A binder for this site on the DUF6985 domain-containing protein from Massilia faces a mixed chemical problem. Aromatic and aliphatic side chains lie among aspartates, glutamates and loop backbone, so covering the greasy parts means approaching polar groups that would otherwise be satisfied by water.

The target sequence: MTTLTDNIIGELSFNHTWSRPYQICFFDELMDVRLSLAGDETGFIQENQRSAYAHFNANLDFHLKTAEAAIFKYYLSVCYEYRERFGSEFADRMAPIITQEKELKILIKPTTVLIQESFDSDERIVGLLYDCSWDTSLGLAVKFINENIDEVGPQDIIL

The starting design, a 64-residue minibinder that met the site with three strands: RRRRRRFRLLRYRIVHRPDPDRPYYAQLWLRDRETGEFVVLSLAPRATPEEAQAAVDRFLEENV

Here is the predicted structure of the unmutated complex.
């Protein structure tokens, strides 16, 4: 078993990705997720990845709550499109019409905090990854750049 | 007994980083069928983009 210990990020193990257990607060509930560090099996860690983790972790609850609000806004913007794809039989289960942010709690499930690599700058890039009811094929992500939300959408936005 | 591939490929890219010898490697975004989770996986760096692409092709043949 290949492991890597970093003074800032902690002890990671490699199984196709570098990861460790991590906890976040999700709609006022502590959730076990995976902290994932992008990179190959050599274990080279960029300094901006250490900074990304440190900055994000220092205000973790604030970032998670900010993400919840952004997901709500995003969902309202795409909900009717997904409902049309599901059709009348499945739309209410898979893409229900909601009016309150807290109704997202049963539609999405956080799985991963990804510390992404940056290649063109010293940007700190973090992805919050979720399963979601309305897109089981592509899931959902919130991409942060320098602790600000850059995009909400299917998970491929983090590449 | 059914044969199952562990991963489903959703997207990949070949990235360039500053390294004098092996600056190219692929990042793959995958669905892990064993855990049901999405993962980002990086392949070992290569000297050329063509070699990085070949590594993707081998990974897909073996795992997808």
């Amino acid at each position: 078993m290949t492991t890597l210990t970093d003074n800032i990020i902690g002890e990671l193990s490699f199984n196709h990705t570098w990861s460790r257990p991590y906890q976040i607060c999700f709609f006022d509930e502590l959730m076990d997720v995976r902290l994932s560090l992008a990179g190959d099996e050599t274990g080279f860690i960029q300094e901006n990845q250490r900074s990304a983790y440190a900055h994000f972790n220092a205000n973790l609850d604030f970032h998670l709550k900010t993400a919840e609000a952004a997901i709500f806004k995003y969902y309202l913007s795409v909900c009717y499109e997904y409902r049309e794809r599901f059709g009348s039989e499945f739309a209410d289960r898979m893409a229900p019409i909601i009016t309150q942010e807290k109704e997202l709690k049963i539609l999405i499930k956080p799985t991963t905090v990804l510390i992404q690599e940056s290649f063109d700058s010293d940007e700190r890039i973090v992805g919050l990854l979720y399963d979601c009811s309305w897109d089981t094929s592509l899931g959902l992500a919130v991409k942060f750049i320098n602790e600000n939300i850059d995009e909400v959408g299917p998970q491929d936005i983090i590449l | 007994r059914r044969r199952r591939r562990r991963f489903r490929l959703l997207r990949y890219r070949i990235v360039h980083r500053p390294d004098p010898d092996r600056p190219y490697y692929a990042q793959l975004w995958l669905r892990d069928r064993e855990t049901g989770e999405f993962v980002v996986l990086s392949l070992a760096p290569r000297a050329t983009p063509e070699e990085a692409q070949a590594a993707v092709d081998r990974f897909l043949e073996e795992n997808v």

All structures and shifts in binding described here were computed, and none was measured. Each trial altered the template, meaning the leading design at that point, and was judged against it.

The first trial, R31S, was predicted to bind more weakly. On the binder's second strand, R31 had formed a salt bridge with target D131. Serine is short and uncharged, so losing that pairing is a plausible cause, although the variant could not be placed reliably on the target.

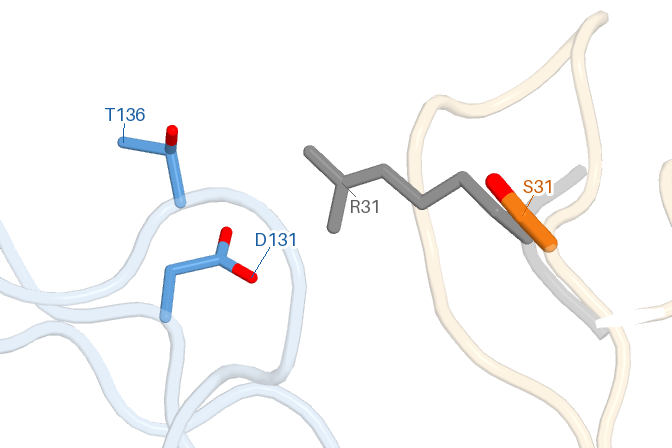
R31S near target D131 and T136, with the old side chain in gray, the new one in orange and target residues in blue. Throughout, dashed lines are the polar contacts of just the one model drawn; some don't hold up in repeat predictions, and the text doesn't count them.

With S42Q, predicted affinity fell sharply. The serine, on the third strand, had rested against target loop residues G39 and D40. No dependable pose emerged for the glutamine variant, but a longer side chain may simply lack room so close to that loop.

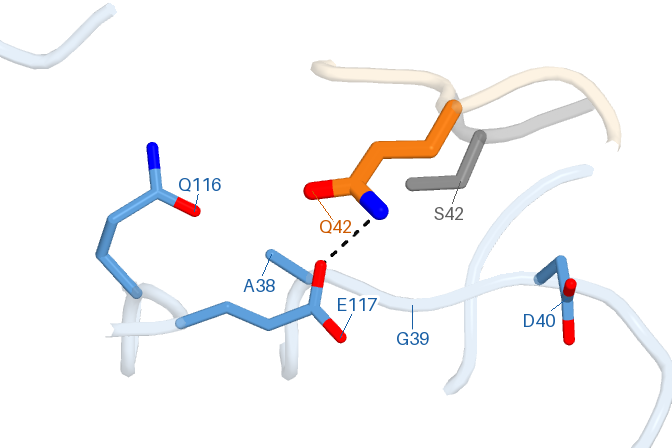
S42Q beside target G39, D40 and E117.

Y25F was computed to be favorable. The second-strand tyrosine had hydrogen-bonded to target E117 and leaned on target F119. Phenylalanine gave up the hydrogen bond and lay against both residues. Elsewhere, binder P18 gained contact with target F119 and binder Q27 with target L159, while binder S42 lost target D40. Closer packing apparently outweighed a hydroxyl whose bond had to compete with water. F25 entered the template.

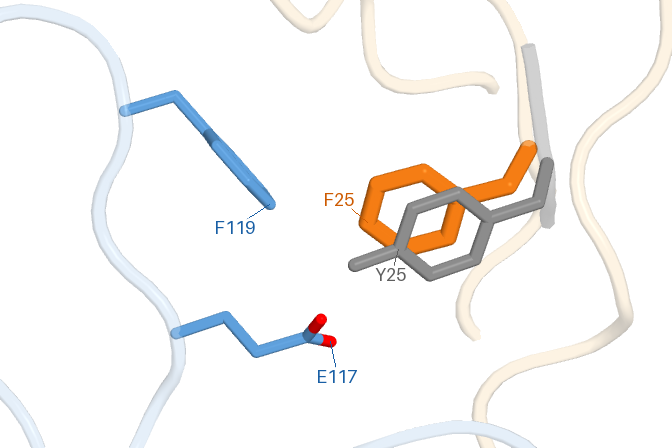
Y25F with target E117 and F119.

F38R was predicted to destabilize the complex severely. From the third strand, F38 had nestled against target S137, L138, G139 and Q155. Arginine instead made a salt bridge to target D131 and hydrogen bonds to the backbone of target T136 and S137. In this template, the new polar links seemingly failed to repay the lost aromatic packing.

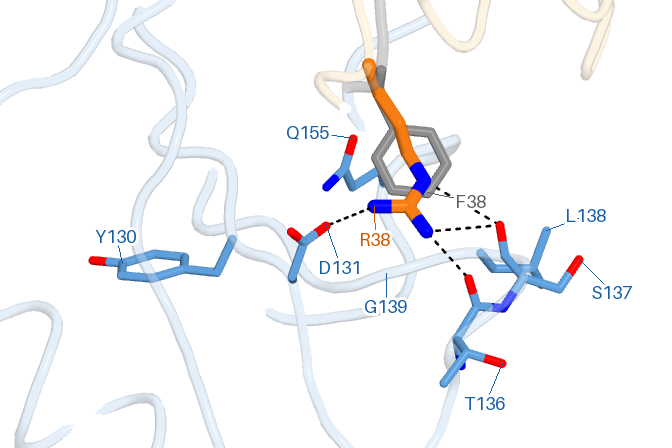
F38R among target D131, T136, S137, L138 and Q155.

P18Q was expected to be a much weaker binder. The loop proline had sat against target F119, which glutamine only grazed. Binder F38 also lost target S137, though binder W29 gained a hydrogen bond to target Q155. Proline's ring both stacks well on aromatics and stiffens a loop, and either property could have mattered.

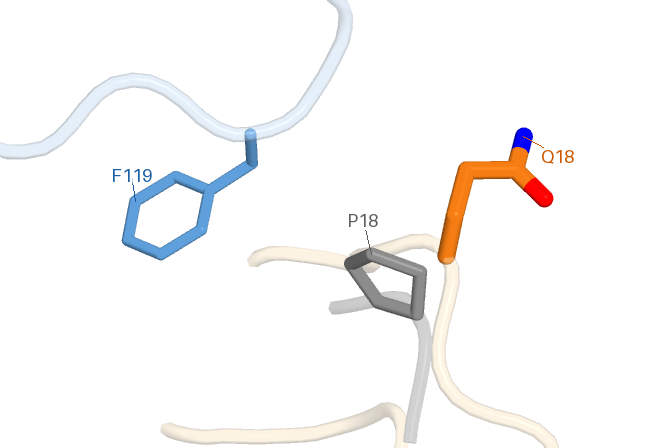
P18Q next to target F119.

Next door, R17E made predicted affinity drop steeply. R17 had also lain against target F119, and the variant had no trustworthy placement. Arginine's long, flat-tipped, positive side chain suits an aromatic face, whereas glutamate is probably a poor partner for a ring in an already acidic neighborhood.

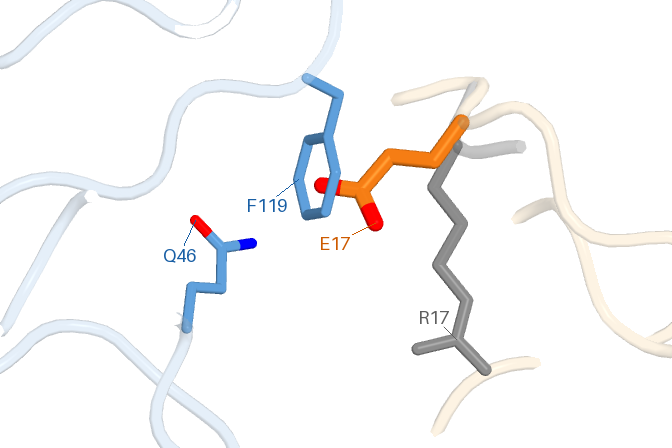
R17E, with the variant laid onto the earlier design's pose, near target Q46 and F119.

The double change L10V/F38V was computed to be strongly unfavorable. On the first strand, L10 had only brushed target S137, while F38 had covered the target's S137 to G139 stretch and Q155. Valine cannot span what a phenyl ring does, making position 38 the natural suspect, but the pose was uncertain and neither change was tested alone.

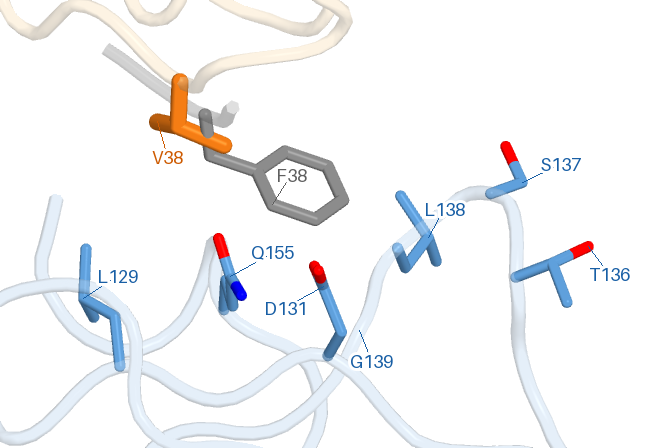
F38V with target S137, L138, G139 and Q155.

F25Y/F38L was predicted to bind far more weakly. It restored the hydroxyl beside target E117 and F119 and replaced the ring at target L138 and Q155 with leucine. The new contacts could not be assigned reliably. Undoing Y25F presumably cost something, and the size of the drop suggests that leucine was also an imperfect substitute.

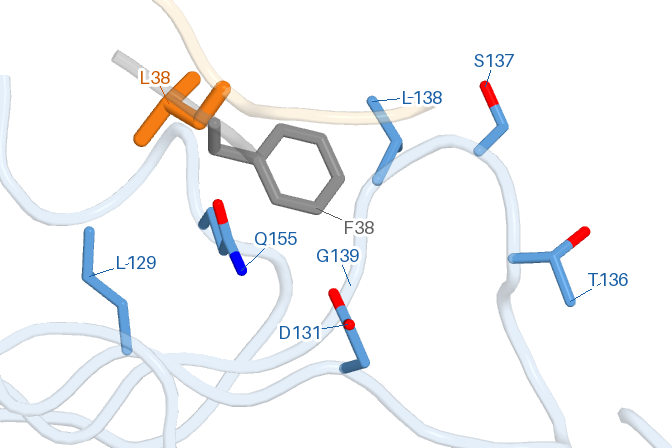
F38L with target S137, L138, G139 and Q155.

For F7Q/V40T, predicted affinity fell a long way. First-strand F7 had contacted target H16. Third-strand V40 had touched target L114 while its backbone hydrogen-bonded to target T17. Both changes put polar groups where nonpolar ones had been packed, which may explain the loss, but the binding mode was unresolved and the blame cannot be divided.

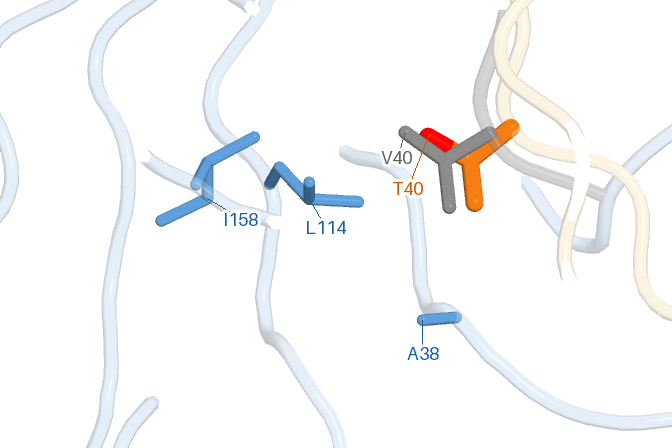
V40T near target A38, L114 and I158.

A44L was predicted to bind more tightly. Alanine, in a binder loop, had scarcely reached target D40 and E41. Leucine settled against both, and binder S42 regained target D40. Even acidic residues offer methylene groups and backbone to pack against, and leucine's extra reach probably exploited them. The template now carried Y25F/A44L.

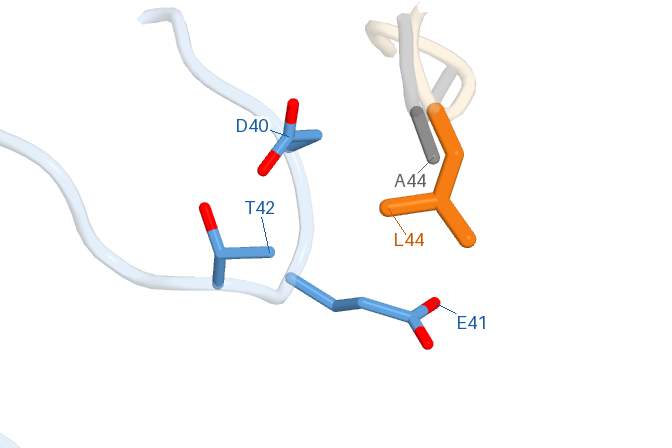
A44L beside target D40, E41 and T42.

V15K left predicted affinity about where it was. The first-strand valine had contacted target F119, whereas lysine only skimmed target Q116 and L159, and binder W29 picked up a hydrogen bond to target Q155. The valine's contact was perhaps dispensable, or its loss offset. The change was not kept.

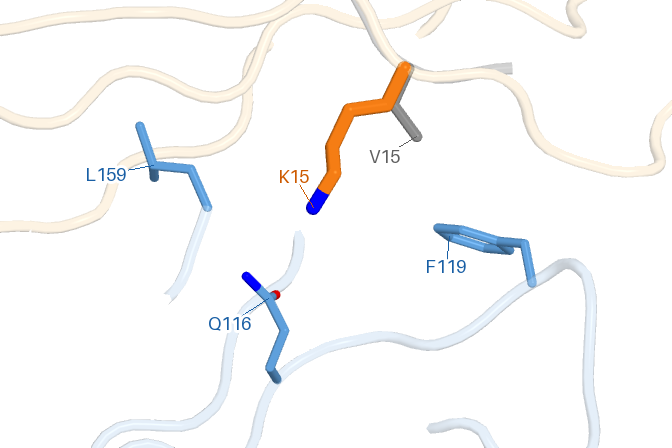
V15K with target Q116, F119 and L159.

V39I was computed to be roughly neutral. Either side chain at this third-strand position rested on target T17, so the added carbon seemed to find little to do. Binder R31 gained a hydrogen bond to the backbone of target T136 without evident benefit, and the template retained valine.

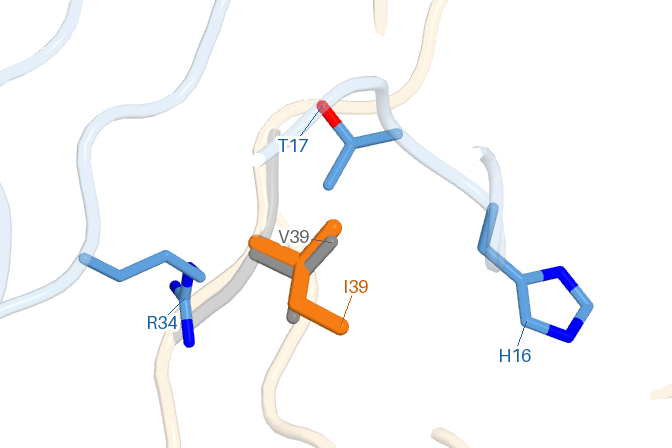
V39I near target H16, T17 and R34.

S42T lowered predicted affinity. Threonine preserved the contacts with target G39 and D40 and even added a hydrogen bond to the G39 backbone, so the contacts alone do not explain the result. Taken with S42Q, it suggests that this position accommodates extra bulk poorly.

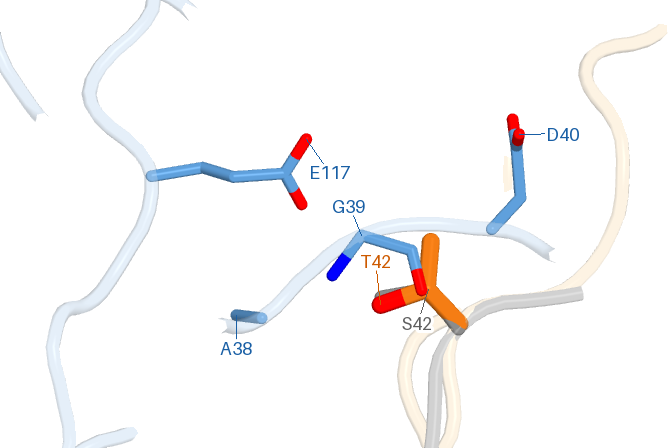
S42T beside target A38, G39, D40 and E117.

L44N was predicted to destabilize the complex greatly. Asparagine hardly met target D40 and E41, where leucine had fitted closely. The two side chains are similar in size, which points to leucine's nonpolar surface as the useful feature. An amide may prefer to stay hydrated.

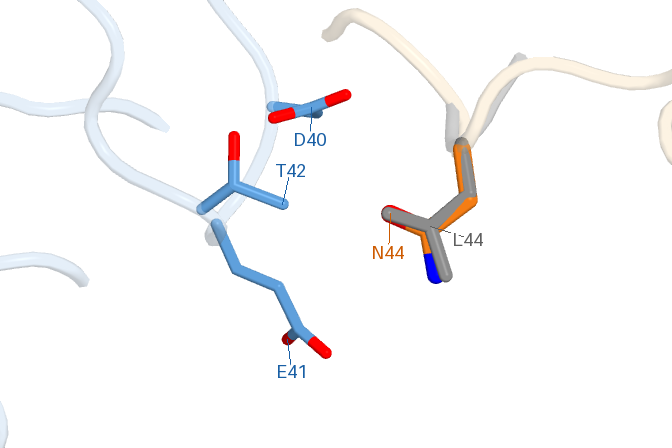
L44N beside target D40, E41 and T42.

F38R/V39I was expected to bind about as well as the template. Arginine again paired with target D131 and bonded to the backbone of target T136 and S137, this time keeping contact with target L138. Binder I39 made only glancing contacts, binder R31 bonded to the target T136 backbone, and binder R11 and V40 lost packing with target D156 and L114, respectively. The contacts do not clearly explain why arginine was now tolerated. Since the template had also acquired L44 after the earlier F38R trial, V39I cannot be credited with a rescue. Neither change was adopted.

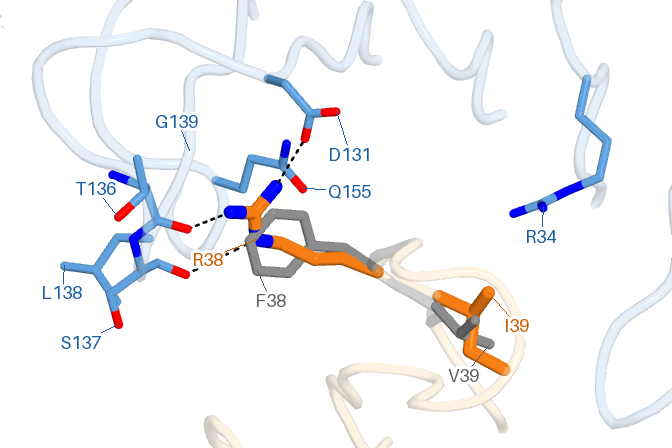
F38R/V39I with target R34, D131, T136, S137 and L138.

V39I/S42T was computed to be unfavorable. Isoleucine stayed on target T17, threonine again bonded to the backbone of target G39, and binder V40 lost target L114. The outcome mirrored the single changes on this template, one neutral and one harmful, so threonine was the likelier cause.

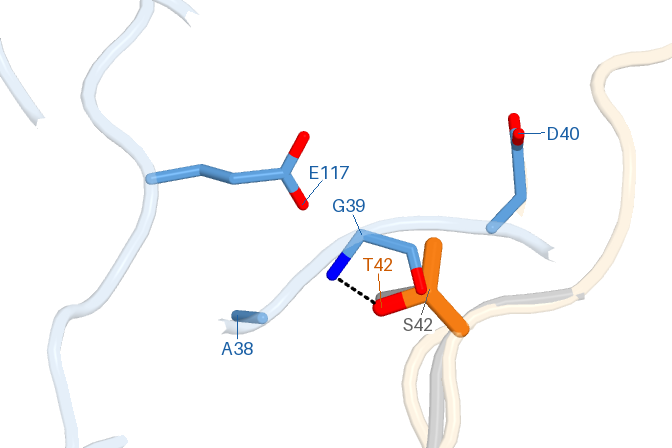
S42T, in the V39I/S42T variant, near target G39, D40 and E117.

With W29L/V41 in place, that is, the pair W29L/L41V, predicted affinity rose. On the second strand, leucine kept tryptophan's contacts with target Q155, D156 and L159 but released target L138, which binder L10 took up. On the third, valine met target H16 as leucine had. Binder R8 gained hydrogen bonds to the side chain and backbone of target S137, while binder R11 lost its salt bridge to target D156 and binder S42 lost target D40. Removing the bulky indole may have let the first strand settle closer, but neither change was isolated. Both joined the template.

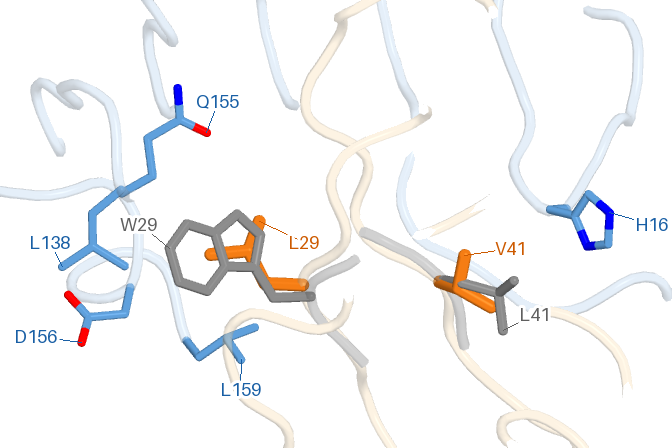
W29L/L41V with target H16, L138, Q155, D156 and L159.

R17W was predicted to bind much more weakly. Where arginine had lain on target F119, tryptophan found no lasting partner, and the binder shifted position. Binder P18 lost target F119, binder Q27 lost target L159, and binder R11 lost its hydrogen bond to the target D156 backbone. As with glutamate, the replacement apparently lacked arginine's combination of flexible reach and positive charge.

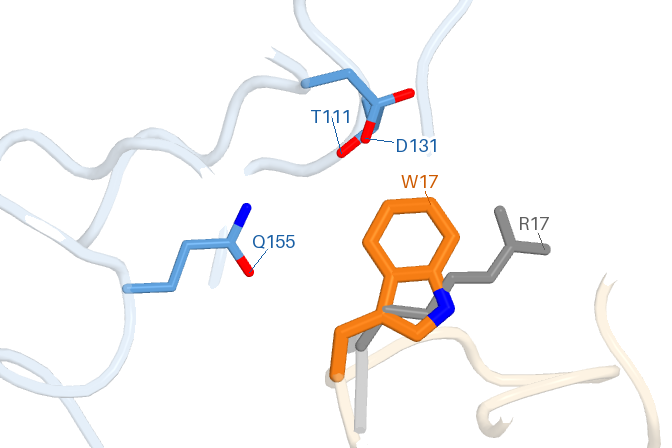
R17W, with the old binder laid onto the new pose, near target T111, D131 and Q155.

The best design overall carried Y25F/W29L/L41V/A44L and was expected to be a far stronger binder than the start, with a confidently modelled interface.

Its sequence: RRRRRRFRLLRYRIVHRPDPDRPYFAQLLLRDRETGEFVVVSLLPRATPEEAQAAVDRFLEENV

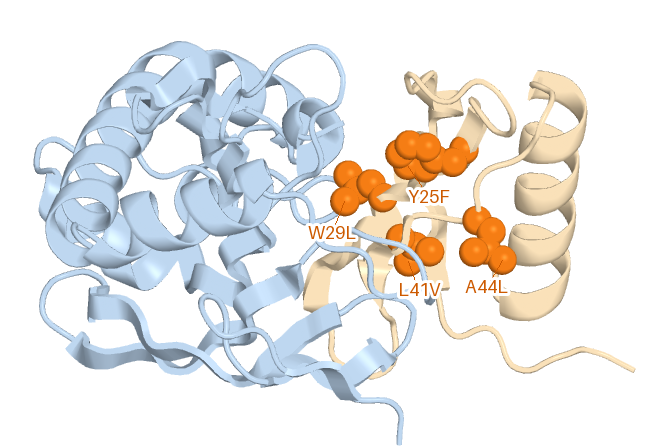
The whole final complex, with the target in pale blue, the binder in pale orange and side chains that differ from the start as orange spheres.

For this target, the predictions favored well-fitted packing, even beside acidic residues. Target F119 was best surrounded by binder R17, P18 and F25, and the target's D40 and E41 by a nonpolar leucine at binder position 44. Phenylalanine was the dependable choice at binder position 38, against target L138, G139 and Q155, with arginine tolerated in only one context. Binder position 31 favored arginine for target D131, and position 42 a small serine. Paired changes also supported nonpolar F7 and V40 in the binder, and the more compact L29 with V41.

The predictions argued against enlarging binder position 42, putting polar amides at 18 or 44, and replacing R17 with an acid or a bulky aromatic. They also cautioned against trading packing for hydrogen bonds, since an added polar link did not by itself raise predicted affinity.